Interviewer: What surface of the target does this nanobody cover?

Designer: It lies across several strands of the bacterial osmotically inducible protein OsmC, where hydrophobic and charged side chains mingle, and reaches a neighboring helix and loop. All structures and outcomes here are computed, not measured.

Interviewer: The target sequence is: MVQINIEYLGDLHCKLKHGPSGQEFLTDAPVDNQGKGEYFSPTDLAATAMGSCIATIMGIKSREHNIDIKGMKITVLKEMMNQPYRRIKKLMLDVVFPYELNEHDFTIMKNVIKTCPVTRSLHPDIEIEVEYRFAEINK

The starting nanobody is: EVQLVESGGGLVQPGGSLTLSCAASGFTFSDYAMAWYRQAPGKKRELVAFISRKGFTIYMDSVKGRFTISRDNAKNSVYLQMNSLRAEDTAVYYCAATSNDNPRDSWGQGTLVTVSS

Predicted starting complex, target first:
Amino acid sequence: MVQINIEYLGDLHCKLKHGPSGQEFLTDAPVDNQGKGEYFSPTDLAATAMGSCIATIMGIKSREHNIDIKGMKITVLKEMMNQPYRRIKKLMLDVVFPYELNEHDFTIMKNVIKTCPVTRSLHPDIEIEVEYRFAEINK
Amino acid sequence: EVQLVESGGGLVQPGGSLTLSCAASGFTFSDYAMAWYRQAPGKKRELVAFISRKGFTIYMDSVKGRFTISRDNAKNSVYLQMNSLRAEDTAVYYCAATSNDNPRDSWGQGTLVTVSS
């Protein structure tokens, strides 16, 4: 069991503590929902969880297969909907590997999307699109 | 064989507008993400704008609000609308195409954009 403590600080800010590590951070409401946008919002954290889970599982697979992906960058775009109720509608992930992977290694990395625990845990109606690129410009 | 042909570059004054076009052939256009890159003299080629297969867009910070990438799958074309142009936008602009099954970039020949008074 992992314990996470959340304290409401007022002004739509929360302090979060990860029990095992003691790590703390703040959240705020987004600007389009009465917040100041000073920190990650709760739905920003959900989008972040998707991106970081994919990167982490790719990291685990890269170790198992001796693939070096240090410097991989992921951009996550979050689209909200308000009807019938406010939720995440779409997540688009742009995954940029630091160099051109061969076909075998790329296939291993691509398959991570299907097995990521966060992907399996999020609301199934969230539309997910993943695009892959190699960092080609200065090779 | 992927073929990409850019057009629409030219000389424009600061504050002006241009539309770049990229005509694609030799592949199933709707299966590819598309992008515009640019390279100024003495600088590295950089991503300007990206559009996914389903129409999600990413922009570099310096062009947000000024540039718009779009795609027309019926015409096998991608566009870059450039507004409020500045001297630092001067570069050769390249169209790029990437498939999720084989994300090796394919490149066009480039089109020159010069922003000068």
């Amino acid at each position: 069991m992992v314990q996470i403590n959340i304290e409401y600080l007022g002004d739509l800010h929360c302090k979060l503590k990860h029990g095992p590590s003691g790590q703390e951070f703040l959240t705020d409401a987004p600007v389009d929902n009465q917040g100041k946008g000073e920190y990650f919002s709760p739905t920003d954290l959900a989008a972040t969880a998707m991106g970081s889970c994919i990167a982490t599982i790719m990291g685990i697979k890269s170790r198992e297969h001796n693939i070096d992906i240090k410097g991989m960058k992921i951009t996550v775009l979050k689209e909200m909907m308000n009807q019938p109720y406010r939720r995440i509608k779409k997540l688009m992930l742009d995954v940029v590997f630091p160099y051109e992977l061969n076909e075998h290694d790329f296939t291993i990395m691509k398959n991570v999307i299907k097995t990521c625990p966060v992907t399996r845990s999020l609301h199934p109606d969230i539309e997910i699109e993943v695009e892959y690129r190699f960092a080609e410009i200065n090779k | 064989e992927v073929q990409l042909v850019e057009s629409g570059g030219g000389l424009v004054q600061p504050g002006g507008s241009l539309t770049l076009s990229c005509a694609a052939s030799g592949f199933t256009f709707s299966d590819y993400a598309m992008a515009w890159y640019r390279q100024a003299p003495g600088k590295k080629r950089e991503l300007v704008a990206f559009i996914s297969r389903k129409g999600f867009t990413i922009y570099m910070d310096s062009v947000k609000g000024r540039f718009t990438i779009s795609r027309d799958n019926a015409k096998n074309s991608v566009y870059l609308q450039m507004n409020s142009l500045r001297a630092e936008d001067t570069a050769v602009y390249y169209c790029a195409a990437t498939s999720n099954d084989n994300p090796r970039d394919s490149w066009g020949q480039g089109t020159l954009v010069t922003v000068s008074s």

Numbering runs sequentially along each chain, with no antibody scheme. How would the binder mutation N100Y, in CDR3, change engagement with the target?

Designer: It is predicted to weaken engagement. N100 hydrogen-bonds to the backbone of target V130 and Y132 and rests against Y132. The variant has no reliable pose, so I can only infer that tyrosine fits this strand less well than the small amide.

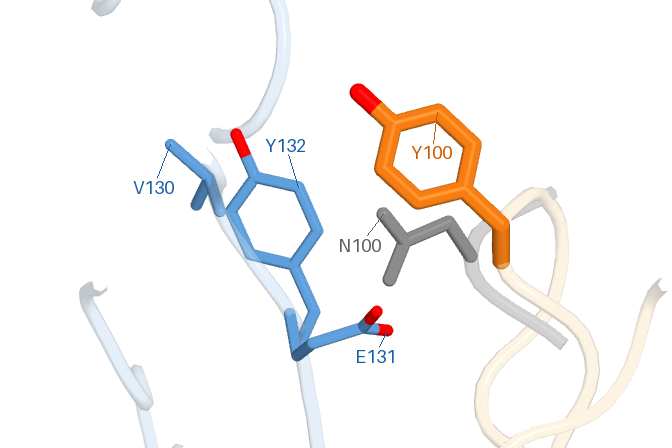
N100Y near target V130, E131 and Y132, with the old side chain gray, the new one orange and target residues blue. Each close-up shows one of several predicted models, with close polar atoms joined by dashes; the discussion ignores those that don't recur across predictions.

Interviewer: Would R53I, in CDR2, hurt how the binder sticks?

Designer: Yes, it's predicted to hurt. R53 forms a salt bridge with target E131 and hydrogen-bonds to the V130 backbone, while its own backbone bonds to E129 and E131. Isoleucine has no charge or side-chain donor, which may be why the variant finds no clear placement.

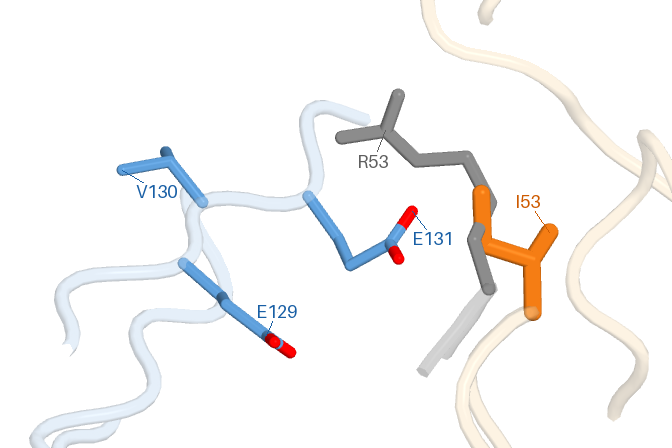
R53I beside target E129, V130 and E131.

Interviewer: Does F56L, also in CDR2, give the target a stronger partner than the parent, our best design so far?

Designer: No, a weaker one is predicted. F56 lies against target L77, K90, M92 and E129. The new contacts are uncertain, but leucine, though hydrophobic, probably offers too little surface for this patch.

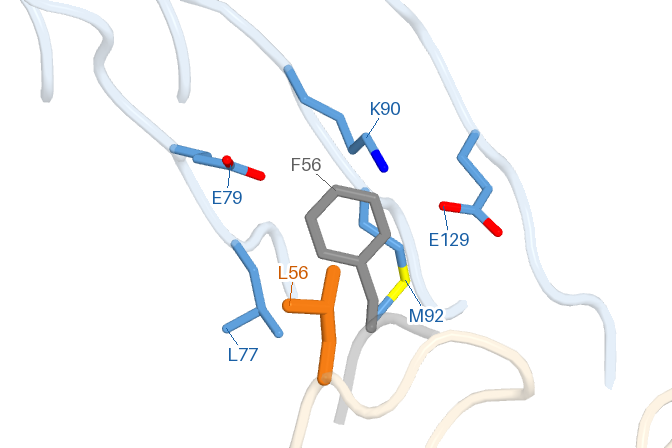
F56L among target L77, E79, K90, M92 and E129.

Interviewer: How would N100T with D105R, both in CDR3, change engagement?

Designer: They weaken the computed engagement, leaving no dependable pose. Threonine may not reach the target backbone as N100 does. D105 only grazes target F134 and E136, but arginine reverses its charge and adds length. Either mutation could be responsible.

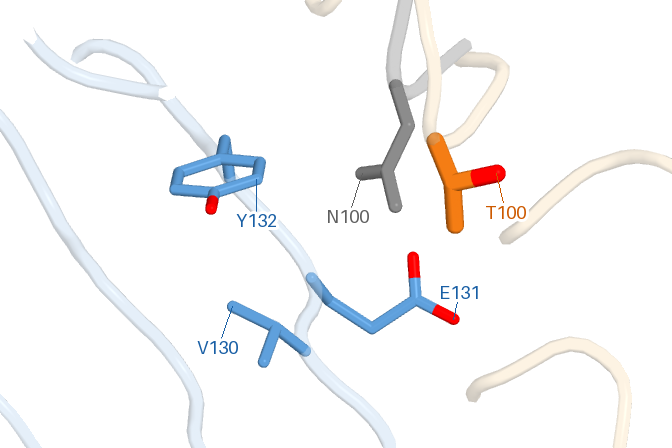
N100T beside target V130, E131 and Y132.

Interviewer: Would R53K together with D101R, in CDR3, hurt binding?

Designer: Yes, that is the prediction. Binder D101 forms a salt bridge with target K110, so arginine would put like charges together. Lysine at 53 keeps the charge facing target E131 but has fewer ways to hydrogen-bond. The pose is unresolved, and this variant cannot separate the effects.

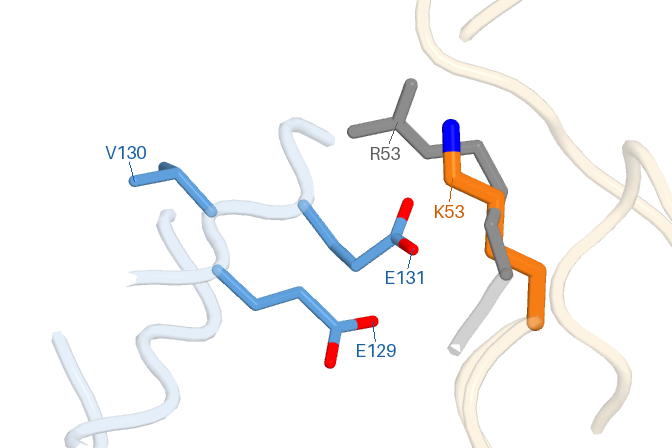
R53K near target E129, V130 and E131.

Interviewer: Does R53K alone make a stronger partner?

Designer: No, a weaker one in the model, again without a settled pose. Positive charge is apparently not enough. Arginine's broad guanidinium group may be what lets it engage both target E131 and the V130 backbone. The starting design remains the parent.

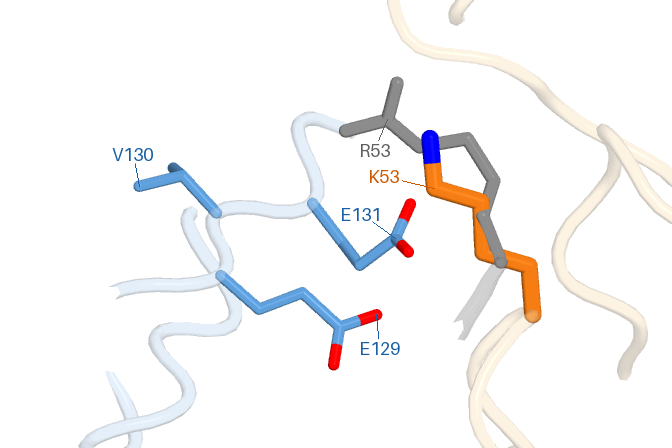
R53K alongside target E129, V130 and E131.

Interviewer: What would F56W do to engagement?

Designer: It greatly strengthens predicted engagement and becomes the parent. Tryptophan keeps target L77 and M92, gives up K90, adds L93, D94 and E131, and hydrogen-bonds to E129. Binder S52 and K54 lose their hydrogen bonds to that glutamate. A wider ring carrying its own donor seems to suit this partly greasy, partly acidic patch enough to outweigh those losses.

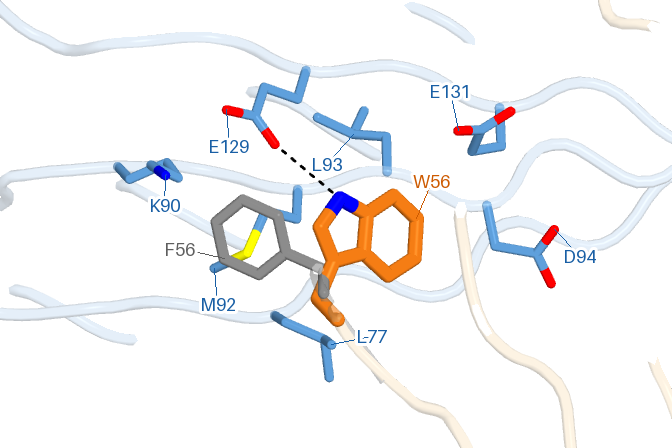
F56W among target L77, K90, M92, L93, D94, E129 and E131.

Interviewer: Would N102Y, in the binder's CDR3, hurt how it sticks?

Designer: No, it's expected to help, actually. The asparagine has no steady contact. Tyrosine hydrogen-bonds to target E100 and the L101 backbone, and nestles against both, along with the target's N102, E103, F106 and F134. Binder N100 loses its bond to the target Y132 backbone, but a ring meeting aromatic neighbors while bonding to the loop plausibly repays that. This mutation is carried forward.

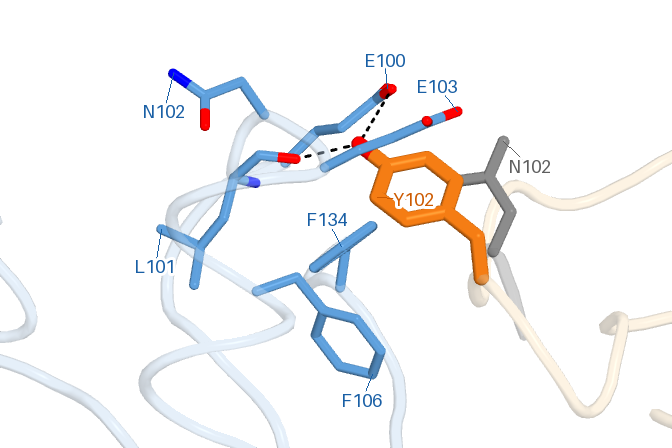
Binder N102Y among target E100, L101, N102, E103, F106 and F134.

Interviewer: Does R53E with N100W give the target a stronger partner than this parent?

Designer: No, a far weaker one is predicted, with no trustworthy pose. Glutamate at 53 would replace the salt bridge to target E131 with repulsion. Binder N100 now only brushes target K110, yet tryptophan might be too bulky there. Neither mutation is isolated.

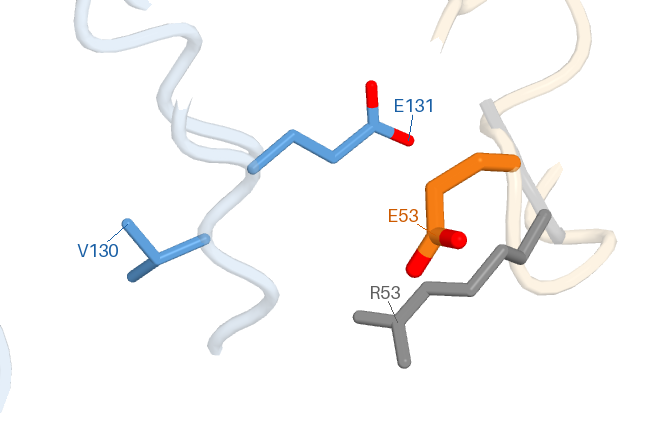
R53E beside target V130 and E131.

Interviewer: How would the reversion W56F change engagement?

Designer: It sharply weakens modelled engagement. Phenylalanine still touches target L77, M92, E129 and E131, but loses L93, D94 and the hydrogen bond to E129. Binder S52 regains its own bond to E129, apparently a poor substitute. Tryptophan still matters with Y102 present.

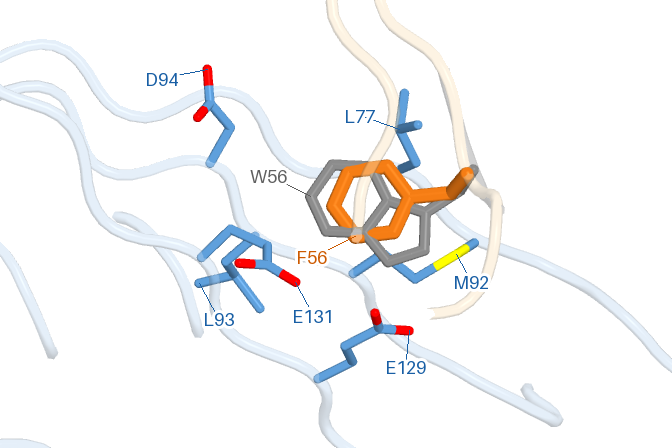
W56F among target L77, M92, L93, D94, E129 and E131.

Interviewer: Would W56Y hurt binding?

Designer: Yes, it's expected to. Tyrosine hydrogen-bonds to target E79 and leans on E79, K90 and M92, keeping only M92 from tryptophan's partners. Binder S52 and K54 recover their bonds to target E129, and binder N100 rests on target Y132 again. Even so, a polar ring seems insufficient without the indole's shape and coverage.

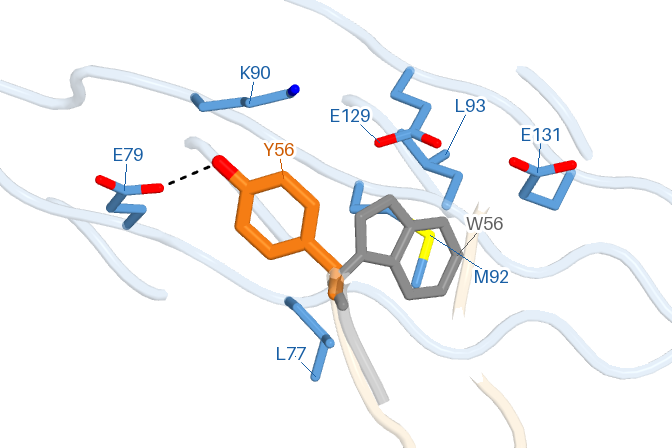
W56Y near target L77, E79, K90, M92 and E129.

Interviewer: Do I58L in CDR2 and S99N in CDR3 make a stronger partner?

Designer: Yes, a stronger one by prediction, and both enter the parent. Residue 58 keeps target D94 and trades T75 for L77, so leucine's different branching may improve hydrophobic packing. Residue 99 has no steady target contact before or after, though it could influence its loop. Neither mutation can take the credit alone.

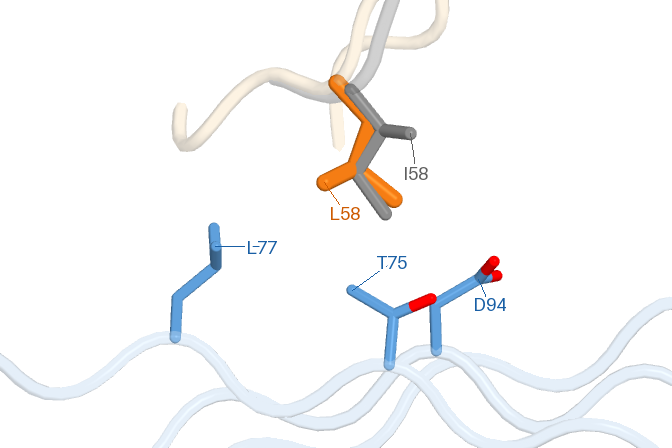
I58L beside target T75, L77 and D94.

Interviewer: How would W56F with Y102I change engagement?

Designer: Predicted engagement falls steeply, and no clear pose emerges. The pair removes the groups that hydrogen-bond to target E129 and E100, and shrinks the side chains covering the patches around target M92 and F106. W56F is costly by itself in the previous parent, so isoleucine's share is unknown.

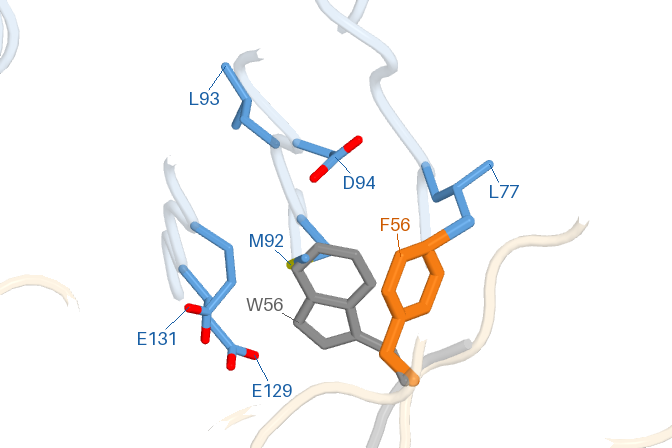
W56F near target L77, M92, L93, D94, E129 and E131.

Interviewer: Would S52G, in CDR2, hurt how the binder sticks?

Designer: Yes, it's predicted to hurt. Serine sits against target E131, whereas glycine hardly reaches it. Serine has no hydrogen bond to the target in this parent, so lost packing or a looser loop is the likelier cause.

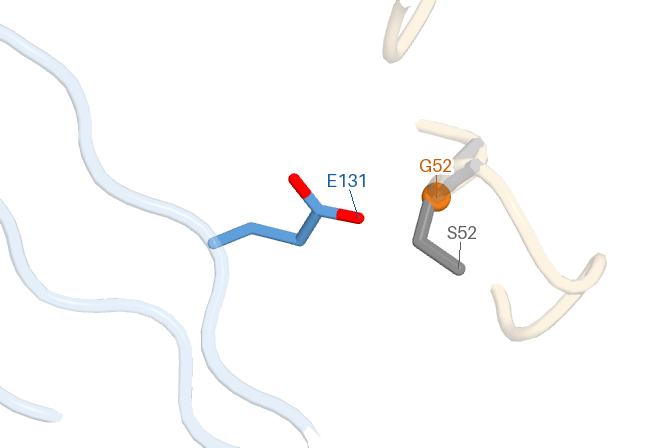
S52G beside target E131.

Interviewer: Does L58Y with N100R give the target a stronger partner?

Designer: No, a much weaker one is computed. L58 fits against target L77 and D94, while N100 skims target F106, K110 and V130 through Y132. Tyrosine might crowd the strands, and arginine might repel K110, but with paired mutations and no reliable pose, both ideas are conjecture.

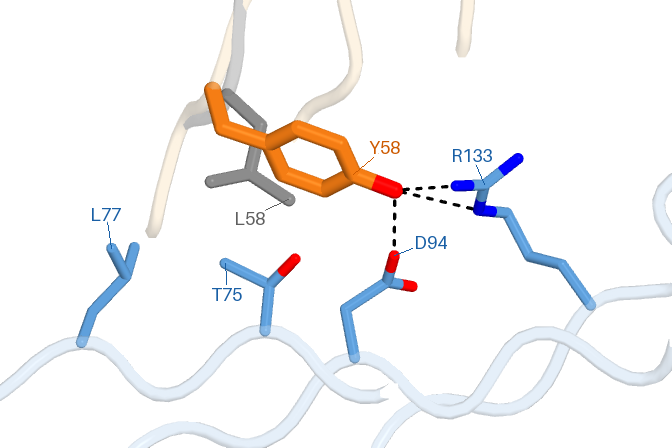
L58Y among target T75, L77, D94 and R133.

Interviewer: Which design is best overall?

Designer: The one carrying F56W, I58L, S99N and N102Y. It is predicted to bind far better than the start, with a confidently modelled interface.

Its sequence is: EVQLVESGGGLVQPGGSLTLSCAASGFTFSDYAMAWYRQAPGKKRELVAFISRKGWTLYMDSVKGRFTISRDNAKNSVYLQMNSLRAEDTAVYYCAATNNDYPRDSWGQGTLVTVSS

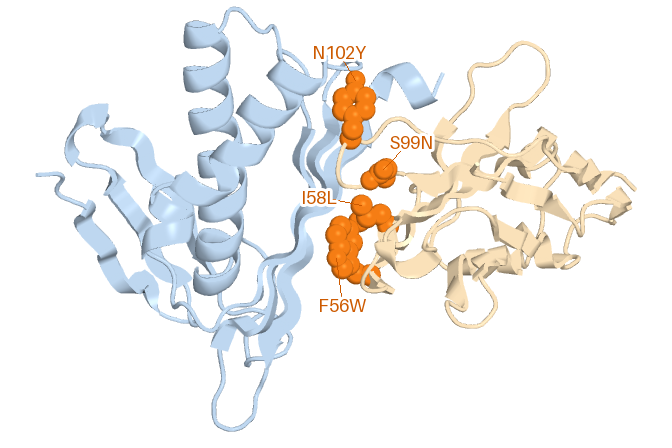
The final complex, with the target pale blue, the binder pale orange and side chains that differ from the start as orange spheres.

Interviewer: What does this target want from a binder?

Designer: The predictions favor aromatic anchors that also hydrogen-bond: tryptophan at binder position 56, covering target L77 and M92 while bonding to E129, and tyrosine at 102, meeting target F106 and F134 while bonding to E100 and L101. They favor arginine at 53 and serine at 52 against target E131, and leucine at 58, at least alongside N99. Binder F50 and P103 add packing, and R104 pairs with target E100, though no variant probes those positions.

They argue against smaller side chains at 56, glycine at 52, and replacing R53 even with lysine. Binder N100 is also best kept: every variant changing it is predicted to bind worse, although only tyrosine is tested alone.